# A nanobody against UPF0235 protein GX298_08445

A phenylalanine sits on a strand of UPF0235 protein GX298_08445, from Planctomycetota, just where a loop rich in valine and proline ends. This nonpolar stretch and the charged residues on nearby strands form the site addressed by a 122-residue nanobody. All structures and binding effects described here are computed, not measured.

Target sequence, possibly one domain of the protein: MSKRADKTADTSEVSPVPFARFTVKVVPGSSRTQCCGVHDGMMRIRLAAPPEKGKANKALIAYLAGLLSVKKNAVRILSGQAAPIKQIVVEGLDDATVTACLDRATS

Starting nanobody: QVQLQESGGGLVQAGGSLRLSCAASGTTVDDSVTGWYRQAPGKERELVAGIYVSGSTNYADSVKGRFTISRDNAKNTVYLQMNSLKPEDTAVYYCAVMPPGADPSSRENFYWGQGTQVTVSS

This is the structural model for those sequences.
């Protein structure tokens, strides 16, 4: 028994372990990292990091982990590593909690 | 190719203990979300315990304080220590793994083992 034959039927009835998932749009070249508000369902984040993709992504993960009070390895870029629009997943939180935290960081 | 092999199930009297093992290949458990699920006859498969990449854990209310999920990254294996077993814990127990890069909210990305039967007699 392995990946595909049983998994379609079984997975339709199974709850995943809790995660939050949300989208950000990164604006690079900022002097200070900050949440800038939601636009088109995405939190816009000005990111104070060098333009190198690896350094910017690291800074984003660290910033979000700090805001959400989770370990850095609980935050992952699911997609968009090389793009300004990125999908983020966070272990152990729900979407409402993340939304509330990000909104507070904006205002 | 991800493969998961559960072991450690069996028949045990109420109040007893078992340790389930899930040996993984084709993925690494330390950067994967892993969990134990169970399914009793005529019931839906339910989450019993999960362990996140960060090492944080999540337990069903019915097993909190009795079951412990853990992993041994060197052996690429996930464990479920089950103490104070009850007849209600009788089920087939399945290991599940979501490899890195997968969307954890999508059930299609989970890999499942064959299951191991746990039977708790009164």

Residues are numbered sequentially along each chain, not by an antibody scheme. The phenylalanine is the target's F19, and the loop includes V14 to P18. Each variant makes one substitution in the template, meaning the best design so far, and is compared with it.

## CDR1 and CDR2 around the target's E91 and F19

S54T, in CDR2, is predicted to be strongly deleterious. The template's serine lies against the target's N73 and A74 and hydrogen-bonds to E91 through both backbone and side chain. Threonine keeps the hydroxyl but adds a methyl group, and the model can no longer place the binder reliably. That branch may crowd the site or turn the hydroxyl away from E91.

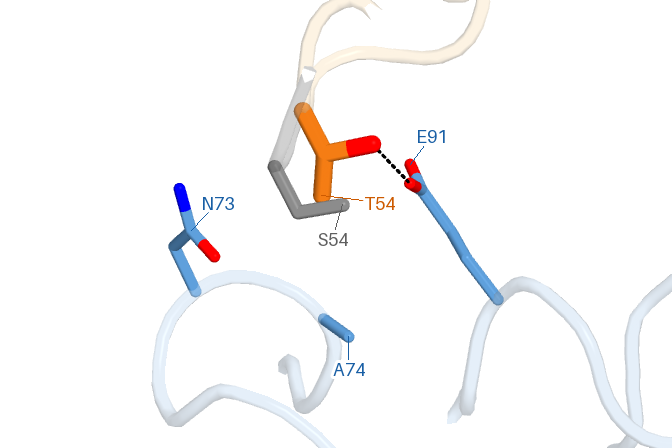
S54T near the target's N73, A74 and E91, with the old side chain in gray, the new one in orange and target residues in blue. Only one of the repeated predictions is pictured each time, with dashes for its possible hydrogen bonds; only those that persist from model to model count as bonds in the text.

In CDR1, V33L is predicted to be deleterious. Valine rests on the target's V17 and F19, whereas the leucine variant has no dependable binding geometry. Both side chains are hydrophobic, so the difficulty probably lies in leucine's longer reach or different branching.

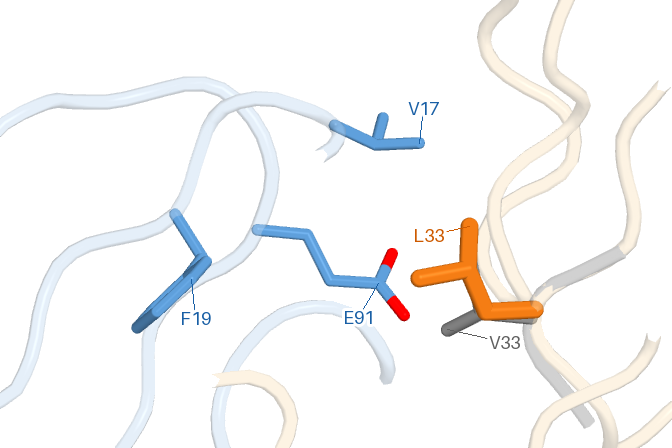
V33L with the target's V17, F19 and E91.

The CDR2 substitution N58Y is predicted to be beneficial. Asparagine and tyrosine both contact the target's P18, so the gain involves no new partner. Aromatic rings often stack well against proline, and tyrosine plausibly covers it better than a small polar amide does. Y58 joins the template.

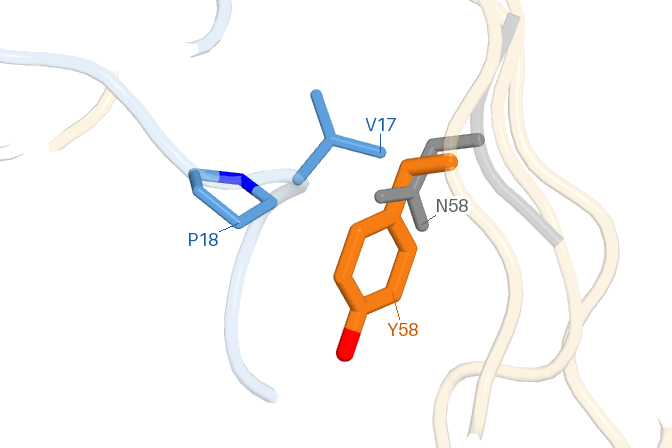
N58Y beside the target's V17 and P18.

For S54Y, the predicted effect is strongly deleterious. Tyrosine still touches the target's N73, but it gives up serine's contact with A74 and its hydrogen bonds to E91. The binder's neighboring V53 also loses its backbone bond to E91, which suggests that the bulky ring displaces this part of CDR2.

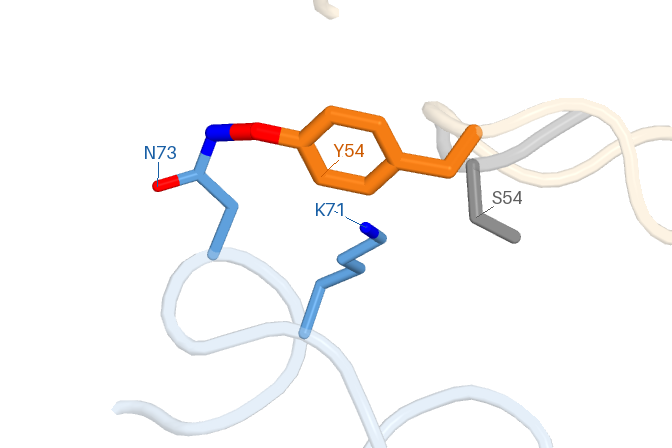
S54Y with the target's K71 and N73, the old binder superimposed on the new pose.

S54R is likewise predicted to be highly deleterious. Arginine could in principle replace serine's hydrogen bonds with a salt bridge to the target's E91, yet no trustworthy pose emerges. Threonine, tyrosine and arginine differ in chemistry but are all larger than serine, so limited room is the simplest shared explanation.

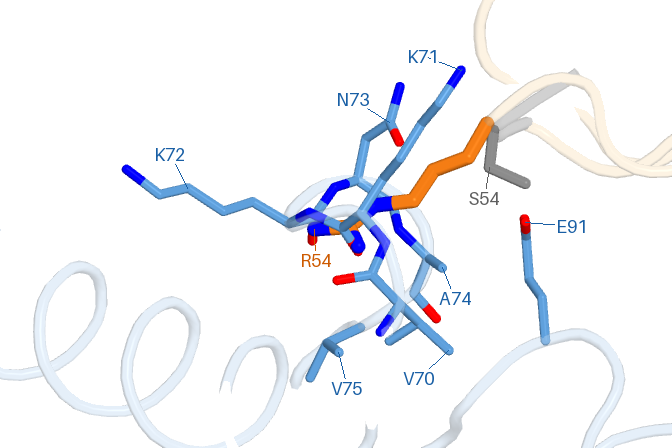
S54R superimposed on the earlier design's pose, among the target's V70, K71, K72, N73, A74, V75 and E91.

Also in CDR2, Y52I is predicted to have a large deleterious effect. The tyrosine spans the target's V17, P18, E91 and G92 and hydrogen-bonds to the backbone of P18. With isoleucine, the binder's placement becomes uncertain. A shorter aliphatic side chain presumably cannot bridge these segments, and it has no hydroxyl to offer.

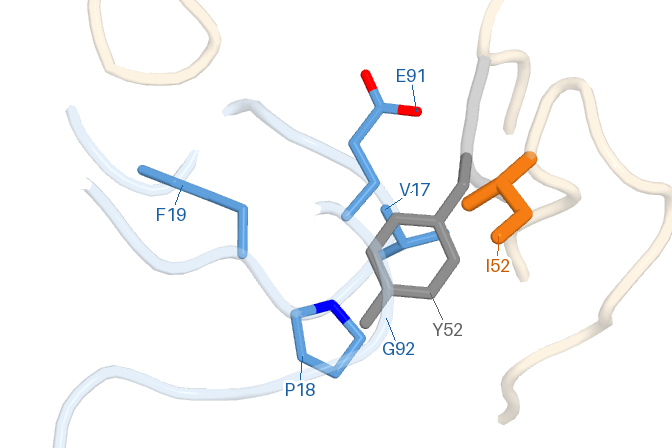
Y52I with the target's V17, P18, F19, E91 and G92.

## CDR3 along the target's loop and strands

R107I, in CDR3, is predicted to be strongly beneficial. Arginine hydrogen-bonds to the target backbone at S12 and V14, while isoleucine nestles against T11, V14 and P16. This largely nonpolar surface seems better served by a compact hydrophobic group than by a flexible, charged one.

Elsewhere, the backbone of the binder's G101 gains a hydrogen bond to the target's R76. The binder's S54, F110 and W112 let go of the target's N73, P16 and V14, respectively, so a predicted improvement can come with some lost contacts. I107 is carried forward alongside Y58.

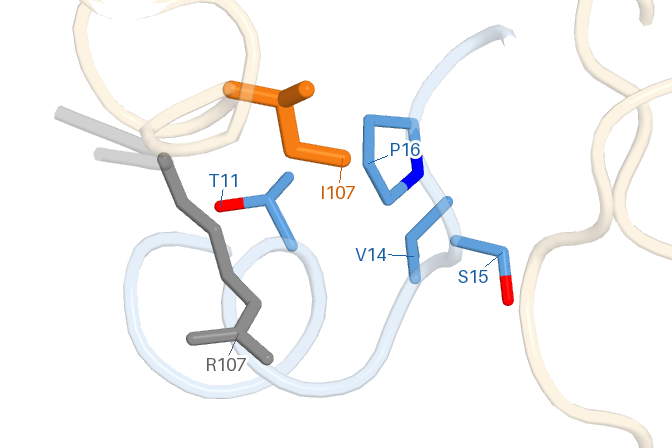
R107I with the target's T11, V14, S15 and P16, the old binder superimposed on the new pose.

With D103T, the prediction is a sharply deleterious change. Aspartate forms a salt bridge with the target's R21 and leans on L78, but neutral threonine only grazes R21. The binder's G101 also loses its bond to the target's R76, and I107 leaves the target's P16. The charge pair may therefore help position CDR3 as a whole.

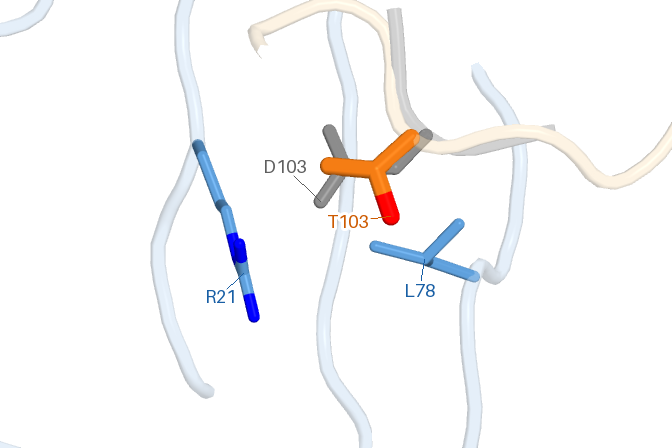
D103T beside the target's R21 and L78.

One residue along, P104D is predicted to be severely deleterious. Proline sits on the target's F19 and V89, and the aspartate variant yields no reliable complex. Although the target's R21 and R76 are nearby, this particular spot is hydrophobic. Burying a carboxylate there is likely costly, as may be losing proline's restraint on the loop.

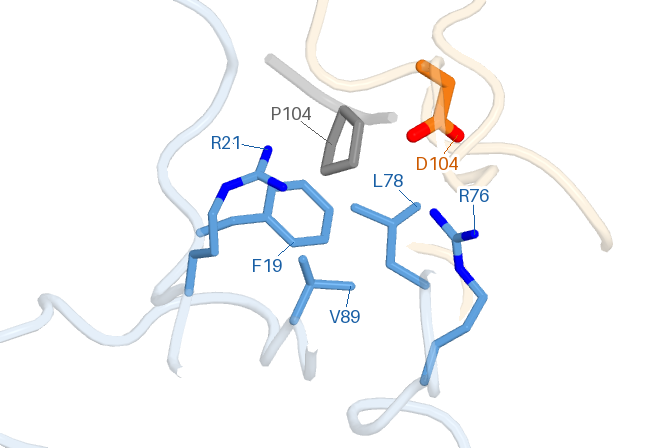
P104D superimposed on the earlier design's pose, with the target's F19, R21, R76, L78 and V89.

A102G is predicted to be deleterious. Like alanine, glycine hydrogen-bonds to the target's R76 through its backbone. The adjacent G101 loses its own bond to R76, however, while the binder's W112 regains contact with the target's V14. Consecutive glycines may leave CDR3 too flexible to hold its shape.

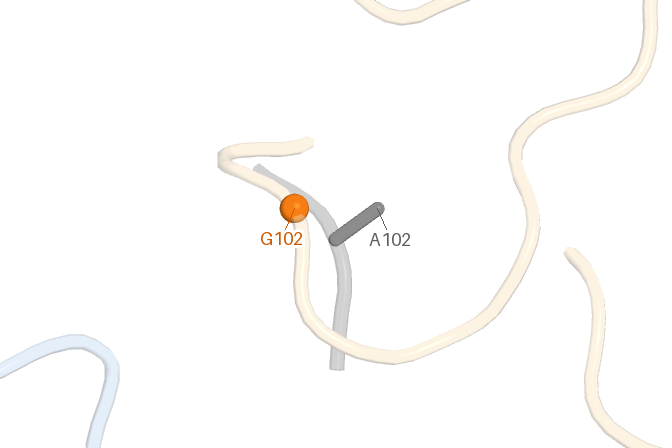
A102G, with no target residue close enough to be drawn.

## The surface around the target's V17 and P18

Back in CDR2, Y52N is predicted to be strongly deleterious. In the current template, tyrosine contacts the target's V17, P18, F19, E91 and G92, with hydrogen bonds to the backbone of P18 and G92. Asparagine retains only the V17 contact, and the binder shifts.

The binder's V33 and L47 now meet the target's P16. Its Y37 and R45 stop packing against the target's V14, although Y37 gains a bond to that residue's backbone, and its E44 moves away from the target's like-charged E13. These rearrangements suggest that the tyrosine helps set the orientation of the entire nanobody.

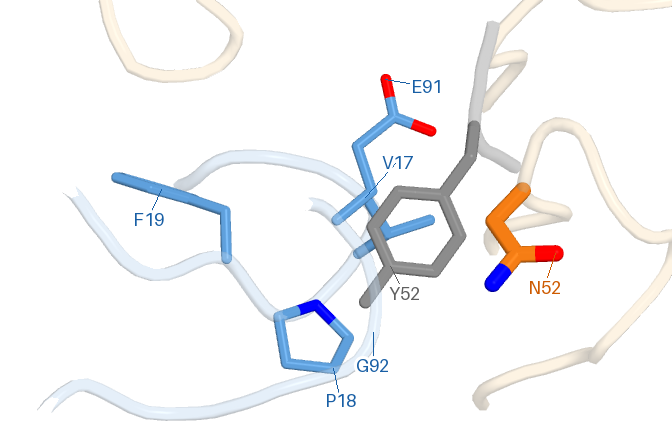
Y52N with the target's V17, P18, F19, E91 and G92.

A large deleterious effect is also predicted for Y52L. Leucine cannot make tyrosine's hydrogen bonds to the target backbone, and the model finds no convincing pose. Neither aliphatic replacement nor the small polar one stands in for tyrosine. Its reach, flat ring and hydroxyl may all matter, but these variants do not separate them.

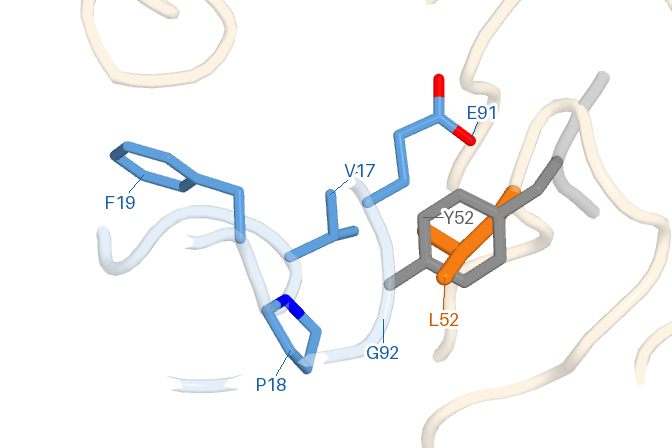
Y52L with the target's V17, P18, F19, E91 and G92.

In CDR1, V33Y is predicted to be strongly deleterious. Tyrosine touches the target's V17 and F19 just as valine does, so the contacts alone do not explain the result. Taken with the leucine variant, it suggests a space suited to a small side chain, with a penalty that grows with bulk.

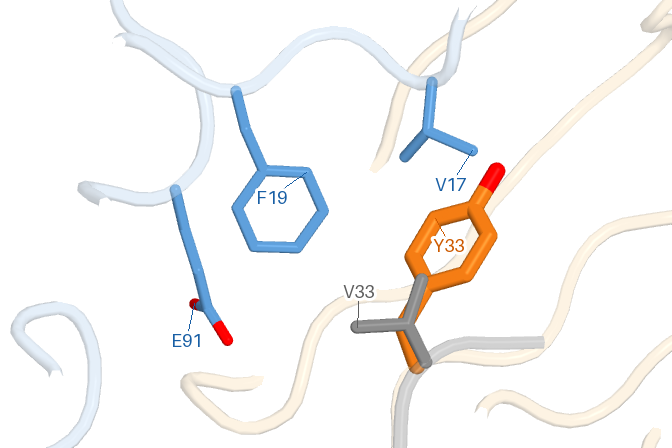
V33Y with the target's V17, F19 and E91.

The prediction for Y58L is heavily deleterious. Leucine keeps tyrosine's contact with the target's P18 and adds one with V17, but the binder's Y52 comes away from P18. Since tyrosine outperforms both asparagine and leucine here, its aromatic face probably matters more than hydrophobicity alone.

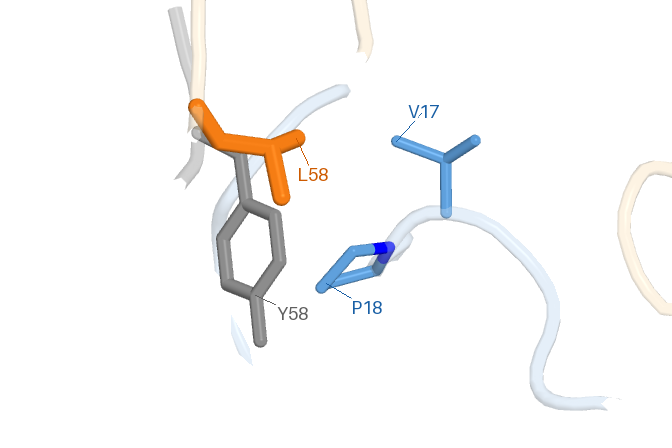
Y58L beside the target's V17 and P18.

## CDR3 and the end of CDR1

I107G is predicted to be strongly deleterious. Isoleucine's packing against the target's T11, V14 and P16 gives way to a hydrogen bond between the backbones of glycine and T11. The binder's W112 picks up the target's V14, while Y52 and G101 lose their bonds to the target's G92 and R76. This suggests that the earlier gain depends on adding isoleucine, beyond simply removing arginine.

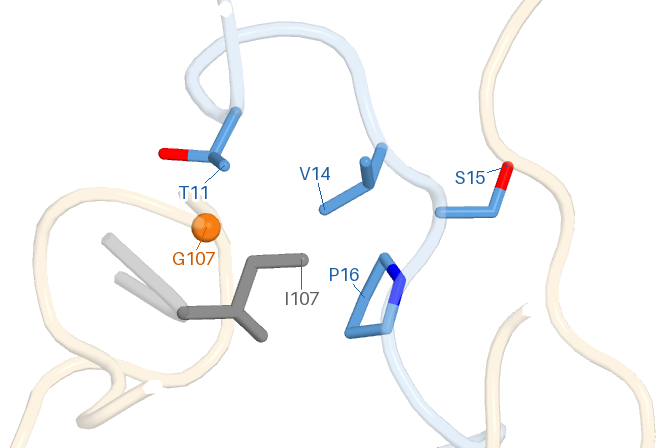
I107G with the target's T11, V14, S15 and P16.

For A102L, the predicted effect is deleterious. The backbone bond to the target's R76 survives, but leucine adds no packing, and the binder's Y52 and G101 lose their bonds to the target's G92 and R76. Both glycine and leucine disturb the G101 bond, so alanine may be the size that best supports the local loop shape.

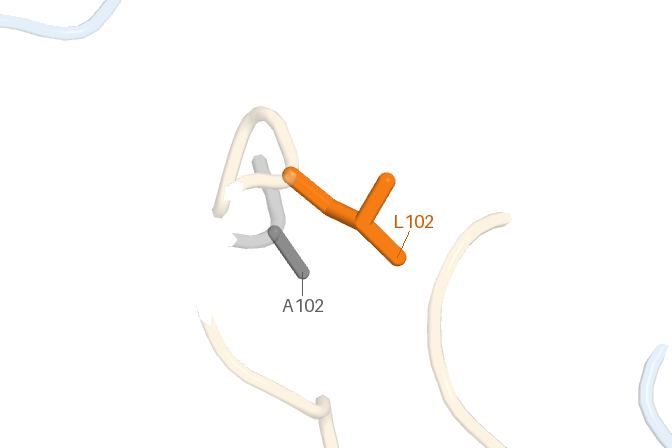
A102L, with no target residue near enough to be shown.

At the end of CDR1, G35S is predicted to be neutral. Glycine and serine each make only marginal contact with the target's V17. The binder's V33 loses its contact with V17 and Y52 its contact with the target's P18, with no evident net cost. Serine appears to be tolerated without contributing, and the template keeps glycine.

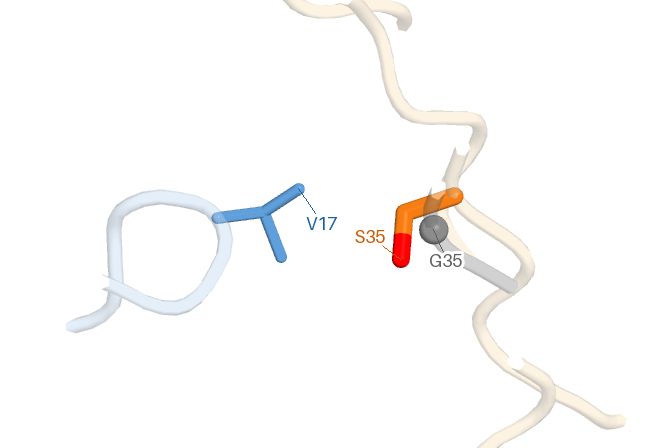
G35S near the target's V17.

I107P is predicted to be deleterious. Proline still packs against the target's V14 and makes a backbone hydrogen bond with T11, but it lacks isoleucine's packing on T11 and P16. The binder's Y52 also loses its bond to the target's G92. The penalty is milder than with glycine, consistent with proline covering part of the nonpolar surface.

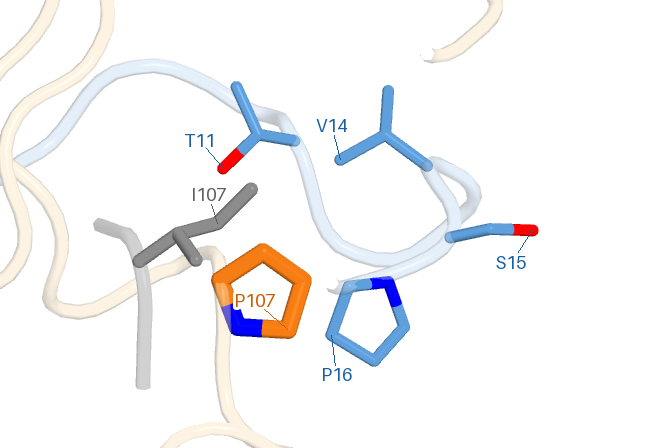
I107P with the target's T11, V14, S15 and P16.

## What the target wants from a binder

The best design overall is N58Y/R107I. Its interface is modelled with confidence, and it is predicted to bind far better than the starting nanobody.

Final nanobody: QVQLQESGGGLVQAGGSLRLSCAASGTTVDDSVTGWYRQAPGKERELVAGIYVSGSTYYADSVKGRFTISRDNAKNTVYLQMNSLKPEDTAVYYCAVMPPGADPSSIENFYWGQGTQVTVSS

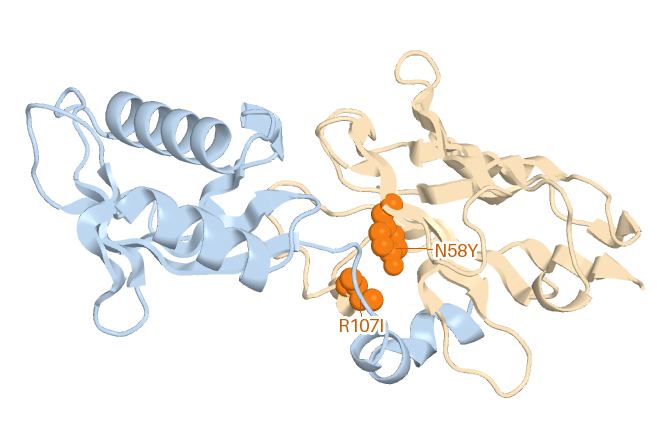
The whole final complex, with the target in pale blue, the binder in pale orange and the side chains that differ from the start as orange spheres.

The predictions favor nonpolar side chains fitted closely to the stretch from the target's T11 to F19. On the binder, that means isoleucine at 107 against T11, V14 and P16, a small valine at 33 against V17 and F19, and proline at 104 against F19 and V89. Tyrosine is favored at 58, over the target's P18, and at 52, where it links that loop to E91 and G92. The framework residues Y37, R45, L47 and W112 also contact this stretch, though no variant tests them.

At the polar parts of the site, the predictions favor a small serine at binder position 54 to bond with the target's E91, and aspartate at 103 to pair with R21. Alanine at 102 appears to suit the backbone bonds to the target's R76, while position 35 accepts glycine or serine.

The changes to avoid, by these predictions, are extra bulk at binder positions 33, 54 and 102, glycine at 102 or 107, and loss of the ring at 52 or 58. Removing the negative charge at 103, introducing one at 104, and using arginine or proline at 107 are also disfavored.